The target is the type IIL restriction-modification enzyme MmeI from Acinetobacter, possibly a single domain of it.

Target sequence: MFFQHTSALTKSELEELSNLAFEILSIRENDSSKSLADLYSKATMPNDLRNAHIKLDKYVDSIYQKKSQKQINSDECRLSILSFLYNKMSIEG

Starting nanobody, numbered sequentially along the chain: QVQLQESGGGLVQAGGSLRLSCAASGNSKYINALGWYRQAPGKEREFVAAISRKGNTLYADSVKGRFTISRDNAKNTVYLQMNSLKPEDTAVYYCASPSRSYWGQGTQVTVSS

In silico complex, binder last:
Amino acid sequence: MFFQHTSALTKSELEELSNLAFEILSIRENDSSKSLADLYSKATMPNDLRNAHIKLDKYVDSIYQKKSQKQINSDECRLSILSFLYNKMSIEG
Amino acid sequence: QVQLQESGGGLVQAGGSLRLSCAASGNSKYINALGWYRQAPGKEREFVAAISRKGNTLYADSVKGRFTISRDNAKNTVYLQMNSLKPEDTAVYYCASPSRSYWGQGTQVTVSS
Repeated sequence: MFFQHTSALTKSELEELSNLAFEILSIRENDSSKSLADLYSKATMPNDLRNAHIKLDKYVDSIYQKKSQKQINSDECRLSILSFLYNKMSIEG
Repeated sequence: QVQLQESGGGLVQAGGSLRLSCAASGNSKYINALGWYRQAPGKEREFVAAISRKGNTLYADSVKGRFTISRDNAKNTVYLQMNSLKPEDTAVYYCASPSRSYWGQGTQVTVSS
């Protein structure tokens, strides 16, 4: 395992998180004329970006529900998800 | 809307190569990223590879080093070059957006041992 905080997540969960992050990053790069501030402003956020974040949020919620049923510590799960997503999204910039 | 058409599937011996194509049509300005997914009989659909409009790529670990995804934006077409094929790669391959809002019909890839 190469990622310290991903031990609480299965390979399938990591792949899905990667897909959802990749979609968000791809949408952000689509319009070079908009800053990150514009993309994440309530007034100017594109609908496809909003929908991609909703999908990620829903999937993350489903991971929390699944891990709670298996008595996995919720803080450990949250750190694993945040660490993985931070790595994927901050690398792209 | 957007229509995706896969082609290039077929029967190949283990160790062989195939190149899949996915042509996108319709309102293609809204296609930022496209990817390949596959489903073997009795298994869940799994991610294979994706490519952004800018050319950034993502690969499943099981295909890294063997498969290469590319795109030709002028033709609105994404390609999957599959080398060193294994029987485990046998599946129906689907072209799709990463959000999976648009799917193609699928193309069968069969790798014989």

The structures and binding effects that follow, however plausible, are computed and not measured.

## Design 1: Leu58 and Ser99

Swap in Leu58 to Tyr and Ser99 to Ala, and the nanobody ends up a much weaker binder in the prediction. In the starting design, our first incumbent, CDR2 residue Leu58 rests against target Ser18 and Phe22, while Ser99 in CDR3 hydrogen bonds through its backbone to target Lys55. The variant has no reliable pose. Alanine keeps that backbone, so crowding by tyrosine is the likelier cause, though neither substitution is tested alone.

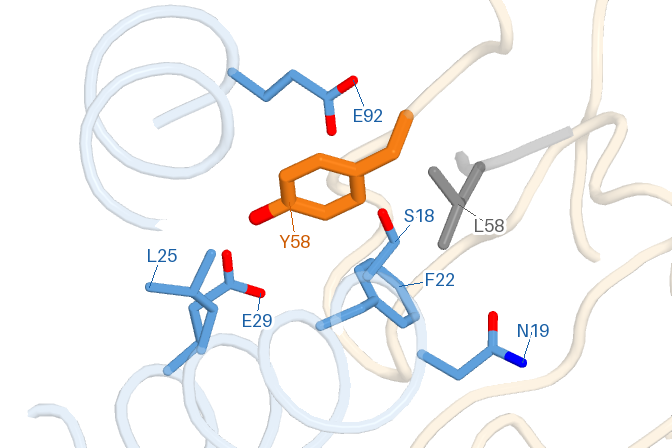
Leu58 to Tyr near target Ser18, Asn19 and Phe22, with the old side chain gray, the new one orange and target residues blue. The close-ups each come from a single predicted structure, whose polar contacts are dashed; the description keeps to bonds found in a majority of the models.

## Design 2: Ser52

Against the incumbent, Ser52 to Ala is predicted to leave a poorer binder. This CDR2 serine lies against target Phe22 and hydrogen bonds to target Glu29. With alanine, the binder cannot be placed with confidence. Only a hydroxyl has been removed, which suggests that the polar link to Glu29 matters.

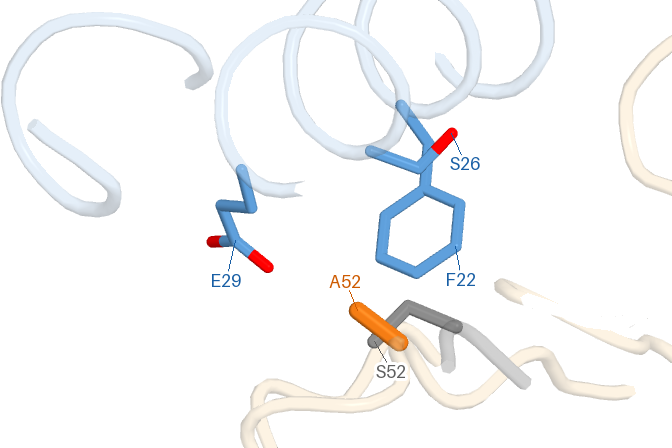
Ser52 to Ala, with target Phe22, Ser26 and Glu29.

## Design 3: Asn32 and Ser99

The variant with Asn32 to Leu and Ser99 to Thr roughly keeps its predicted affinity. In CDR1, Asn32 touches target Ser26 and Asn30, polar neighbours with which leucine makes no lasting contact. Thr99 trades the backbone bond to target Lys55 for packing on target Glu23, and binder Pro98 picks up target Ser26. Gains and losses may cancel, and the incumbent stays.

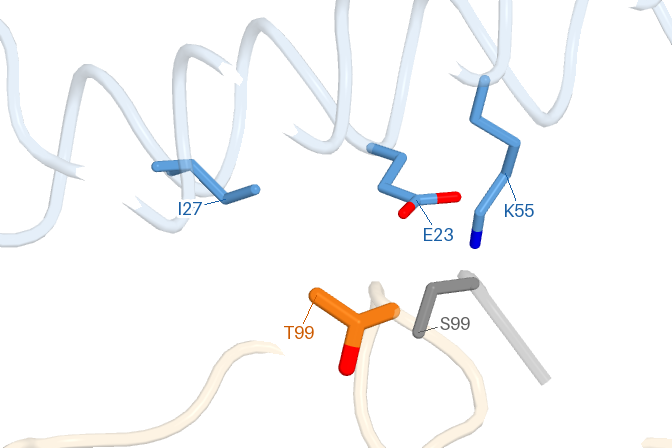
Ser99 to Thr, with target Glu23, Ile27 and Lys55.

## Design 4: Ser52 and Thr57

For the variant with Ser52 to Ala and Thr57 to Ser, the predicted strength of binding shrinks. Thr57, also in CDR2, only grazes target Phe22, and the new pose is uncertain. Ala52 alone is already unfavorable, so the missing hydroxyl could explain the result. Trimming position 57 brings no rescue.

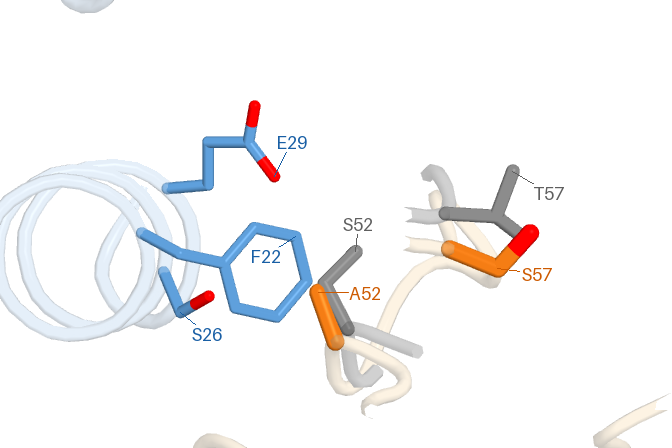
Ser52 to Ala and Thr57 to Ser, with target Phe22, Ser26 and Glu29.

## Design 5: Ile51 and Arg100

Ile51 to Thr with Arg100 to Tyr, modelled against the target, gives a loss in affinity. Ile51 in CDR2 scarcely reaches target Phe22, whereas Arg100 in CDR3 forms a salt bridge with target Glu16. No dependable pose emerges. Tyrosine cannot keep the charge pair, but threonine could also disturb the packing beneath CDR2, so the cause stays open.

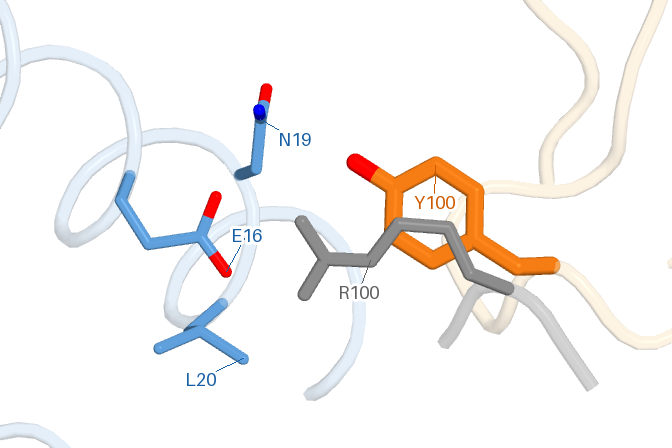
Arg100 to Tyr, with target Glu16, Asn19 and Leu20.

## Design 6: Ser52 and Thr57

Incorporating Ser52 to Arg and Thr57 to Lys is expected to reduce affinity sharply. Positive charge might seem a good match for target Glu29, yet the binder finds no settled position. Both new side chains are long, and the space beside target Phe22 may be too tight for one or both.

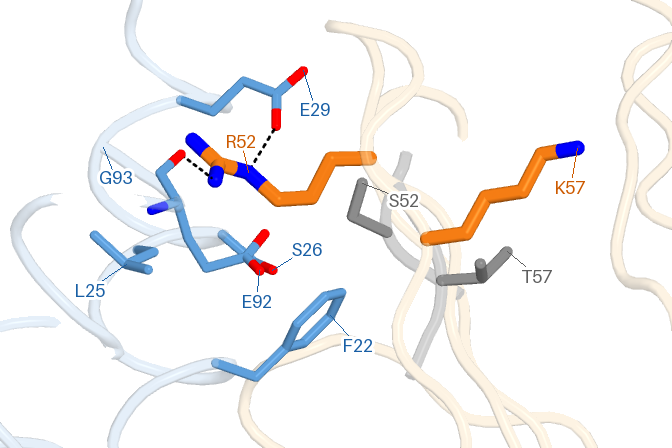
Ser52 to Arg and Thr57 to Lys, with target Phe22, Leu25, Glu29 and Glu92.

## Design 7: Ser99

Swap in Ser99 to Asn and the model gives a stronger binder. The serine's backbone bond to target Lys55 gives way to light contact with target Glu23 and Lys55. An amide can donate and accept hydrogen bonds, which could suit these opposite charges, but such faint contacts do not explain the gain. This design becomes the incumbent, carrying Asn99 forward.

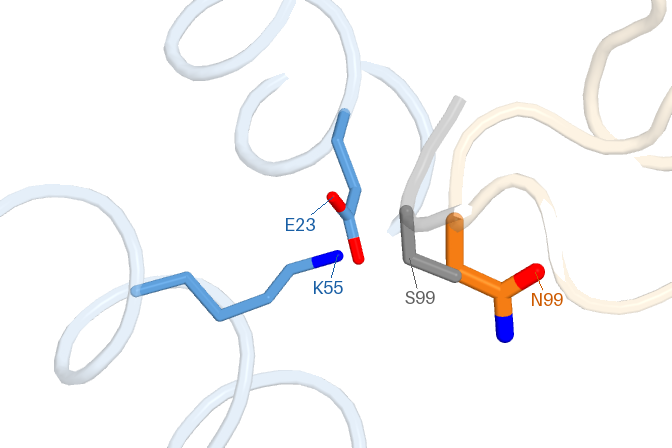
Ser99 to Asn, with target Glu23 and Lys55.

## Design 8: Ala33

Against the incumbent, Ala33 to Phe is predicted to leave a far poorer binder. This CDR1 alanine just brushes target Phe22 and Ser26, and with phenylalanine no convincing complex forms. A light contact need not mean spare room: the ring probably collides with the target helix.

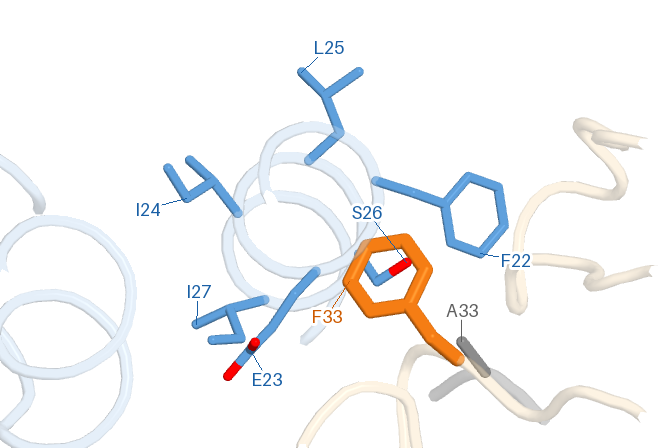
Ala33 to Phe, laid onto the earlier design's pose, with target Phe22, Glu23 and Ser26.

## Design 9: Ser52 and Asn56

The variant with Ser52 to Glu and Asn56 to Arg loses much of its predicted affinity. In the incumbent, Ser52 hydrogen bonds to target Glu29, and its CDR2 neighbour Asn56 to target Glu29 and Glu92. The variant's pose is unresolved. Glu52 would bring bulk and a like charge up to Glu29, making it the chemical suspect, but this pairing cannot tell us what Arg56 does alone.

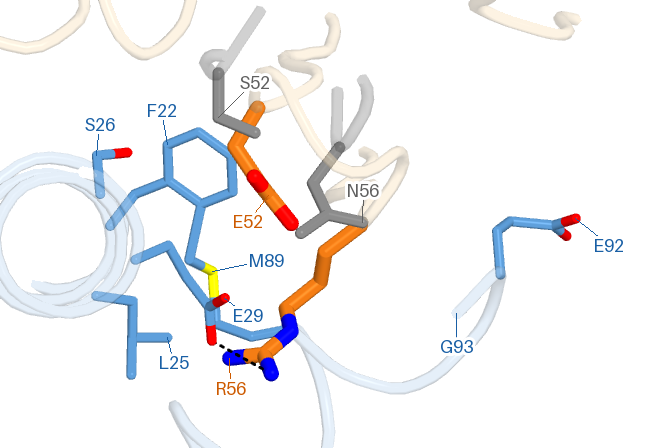
Asn56 to Arg and Ser52 to Glu, with target Phe22, Leu25, Glu29 and Glu92.

## Design 10: Arg53 and Asn99

For the variant with Arg53 to Lys and Asn99 to Ile, the computed strength of binding falls. In CDR2, Arg53 makes a backbone hydrogen bond to target Glu29, whereas Lys53 merely skims target Asn30. Ile99 packs against target Glu23, Ala52 and Lys55, but binder Asn32, Phe47 and Asp61 lose contact with target Asn30, Glu15 and Lys11, respectively. Extra packing in one spot apparently fails to repay losses across the interface.

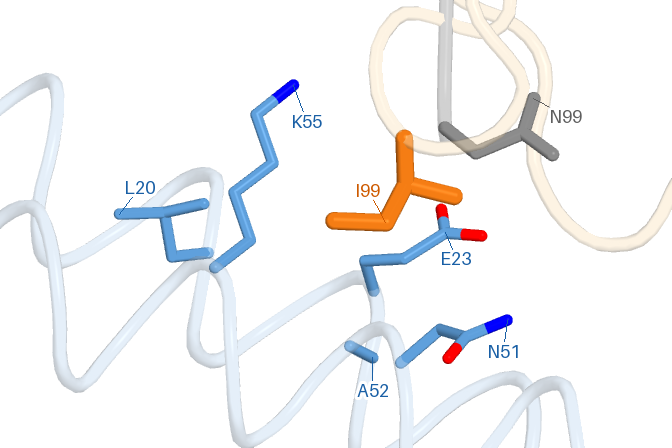
Asn99 to Ile, with target Glu23, Ala52 and Lys55.

## Design 11: Asn32 and Arg100

Asn32 to His with Arg100 to His, modelled against the target, gives a gain in affinity. Where Asn32 touches only target Asn30, His32 packs on target Ser26 and Ile27 and hydrogen bonds to target Asn30 and Asp48. Arg100 pairs with target Glu16 but sits near the positive target Lys55. His100, probably neutral, holds Glu16 by a hydrogen bond and packing, without that repulsion.

Binder Tyr37 and Pro98 also engage target Asn19, while Leu58 leaves it, and binder Arg53 and Lys54 lose their backbone bonds to target Glu29. Either histidine could account for the gain, and both pass into the new incumbent.

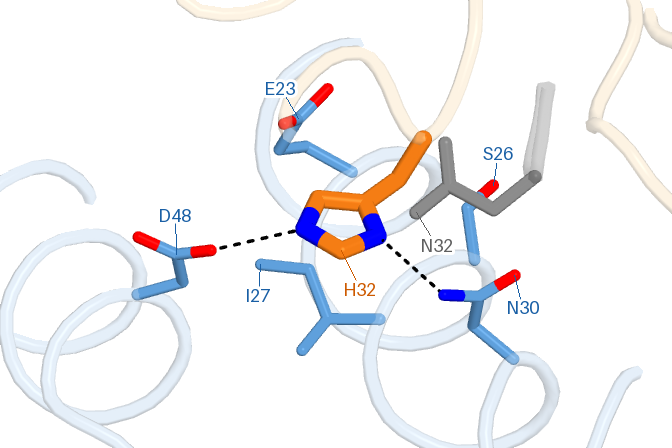
Asn32 to His, with target Ser26, Ile27, Asn30 and Asp48.

## Design 12: Ser52 and Asn99

Incorporating Ser52 to Glu and Asn99 to Arg is predicted to cut affinity steeply. In this incumbent, Ser52 packs on target Phe22, and Asn99 hydrogen bonds to target Glu23 and, through its backbone, to target Lys55. The variant has no trustworthy pose. Glu52 is again suspect, although Arg99 would put its own positive charge near Lys55.

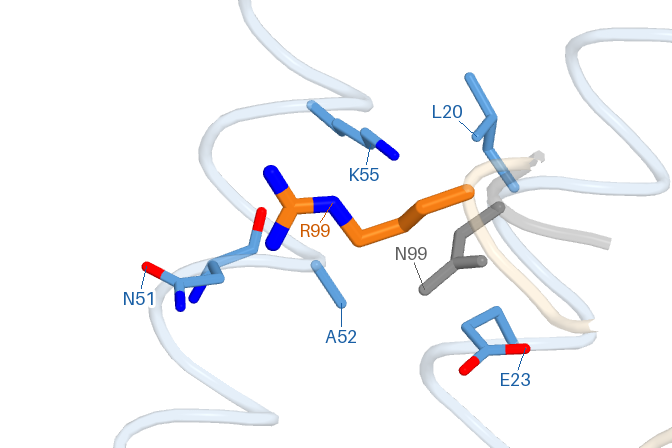
Asn99 to Arg, laid onto the earlier design's pose, with target Glu23, Ala52 and Lys55.

## Design 13: Lys54 and Leu58

Swap in Lys54 to Arg and Leu58 to Phe, and the predicted result is a weaker binder. Arg54 keeps the CDR2 lysine's packing on target Glu29 and adds a hydrogen bond to that residue's backbone. Phe58 meets target Ser18 and Phe22, just as leucine does. These contacts do not explain the loss, though both designs with a ring at position 58 fare poorly.

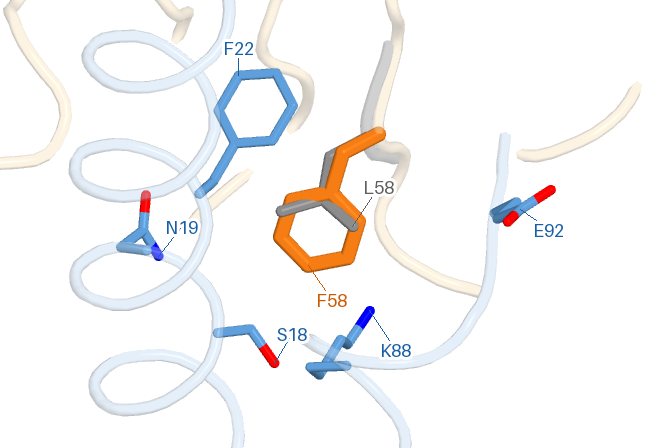
Leu58 to Phe, with target Ser18, Asn19 and Phe22.

## Design 14: Tyr30 and Asn56

Against the incumbent, Tyr30 to Trp with Asn56 to Thr is predicted to leave binding essentially unchanged. Tyr30 in CDR1 makes only glancing contact with target Asp48, and tryptophan holds no steady contact at all. Thr56 preserves the asparagine's hydrogen bond to target Glu29, and binder Ser52 gains contact with target Ser26. Position 30 seems peripheral, and neither substitution is kept.

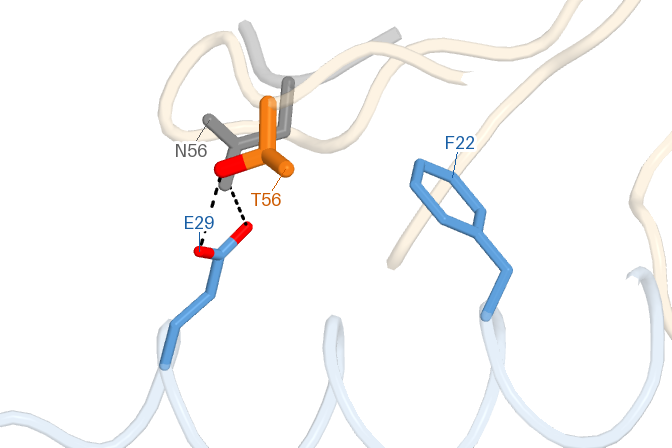
Asn56 to Thr, with target Phe22 and Glu29.

## Design 15: His32 and Asn56

The variant with His32 to Tyr and Asn56 to Arg gains predicted affinity. Tyr32 gives up the histidine's hydrogen bond to target Asn30 but keeps the one to target Asp48, and its larger ring packs across target Ser26, Ile27, Asn30 and Asp48. Arg56 turns the hydrogen bond with target Glu29 into a salt bridge and lays its long chain on target Phe22 and Leu25. Binder Ser52 also gains target Ser26, and binder Arg53 and Lys54 reach target Asn30.

The two substitutions share the credit and enter the new incumbent. Since Arg56 is accommodated here, Glu52 looks more clearly responsible for design 9.

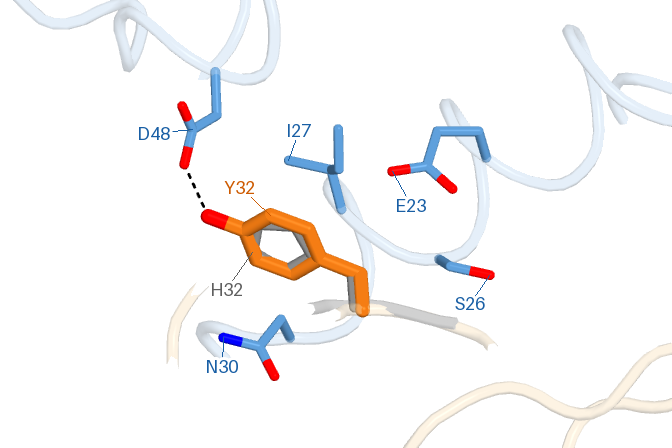
His32 to Tyr, with target Ser26, Ile27, Asn30 and Asp48.

## Design 16: Tyr32 and His100

For the variant with Tyr32 to Asn and His100 to Arg, the modelled strength of binding shrinks. Both restore starting residues. Asn32 hydrogen bonds to target Asn30 and the backbone of target Ser26, but falls short of target Ile27 and Asp48. Arg100 recovers its salt bridge with target Glu16, along with its unfavorable proximity to target Lys55. Despite a few new contacts elsewhere, binder Tyr37 loses target Asn19 and binder Glu46 loses its salt bridge with target Lys11. This supports keeping Tyr32 and His100, without separating their contributions.

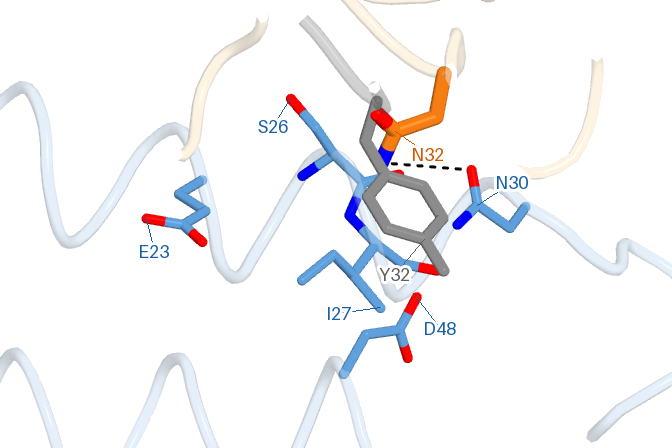
Tyr32 to Asn, with target Ser26, Ile27, Asn30 and Asp48.

## Design 17: Ala33 and Pro98

Ala33 to Ser with Pro98 to Gly, modelled against the target, gives no real change in affinity. Ser33 stays against target Phe22 and adds a hydrogen bond to target Glu23, so a small polar residue appears to fit. In CDR3, Gly98 loses the proline's packing on target Asn19 and only brushes Glu23. Binder Leu58 gains Asn19 as Tyr37 loses it, and the bridge from binder Glu46 to target Lys11 disappears. The changes may offset each other, and the incumbent stands.

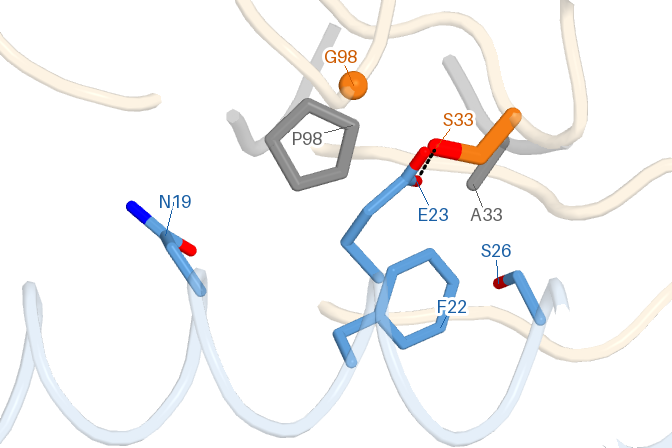
Ala33 to Ser and Pro98 to Gly, with target Asn19, Phe22 and Glu23.

## Design 18: Ser52

Incorporating Ser52 to Arg is expected to reduce affinity greatly. The serine nestles against target Phe22 and Ser26 while hydrogen bonding to target Glu29, and with arginine no credible pose remains. Here the substitution is isolated, so even a complementary charge seems unable to make up for bulk at this position.

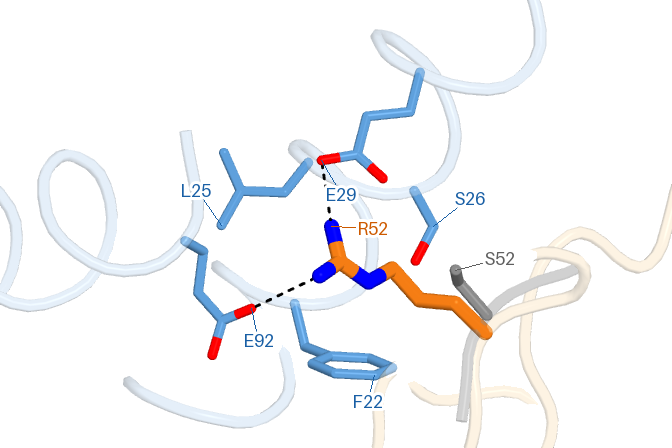
Ser52 to Arg, with target Phe22, Ser26 and Glu29.

## What the target asks of a binder

The best design overall is design 15, which carries Asn32 to Tyr, Asn56 to Arg, Ser99 to Asn and Arg100 to His. It is predicted to bind far better than the starting nanobody, with moderate confidence in the modelled interface.

Final sequence: QVQLQESGGGLVQAGGSLRLSCAASGNSKYIYALGWYRQAPGKEREFVAAISRKGRTLYADSVKGRFTISRDNAKNTVYLQMNSLKPEDTAVYYCASPNHSYWGQGTQVTVSS

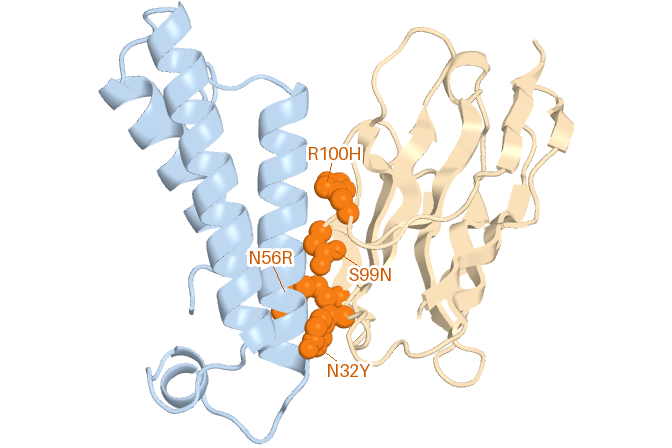
The final complex, with the target pale blue, the binder pale orange and the side chains that differ from the start as orange spheres.

The predictions favor a close fit around target Phe22, built from small binder residues at 33, 50 and 52, with leucine at 58. Position 52 is the least forgiving of those tested, apparently needing both the small size and the hydroxyl of serine. Target Glu29 seems best met by that serine and by an arginine reaching from position 56.

On one side of this centre, the predictions favor a ring at binder position 32 that covers target Ser26 and Ile27 and hydrogen bonds to target Asp48. In CDR3, they favor uncharged polar residues: Asn99 between target Glu23 and Lys55, and His100 at target Glu16. The binder's framework residues Tyr37, Glu46 and Phe47, never varied here, extend the interface to target Asn19, Lys11 and Glu15.

The clearest things to avoid are a bulky residue at binder position 33 and a long, charged one at 52. With less certainty, since the evidence comes from paired substitutions, the predictions also disfavor aromatic rings at 58 and positive charge near target Lys55.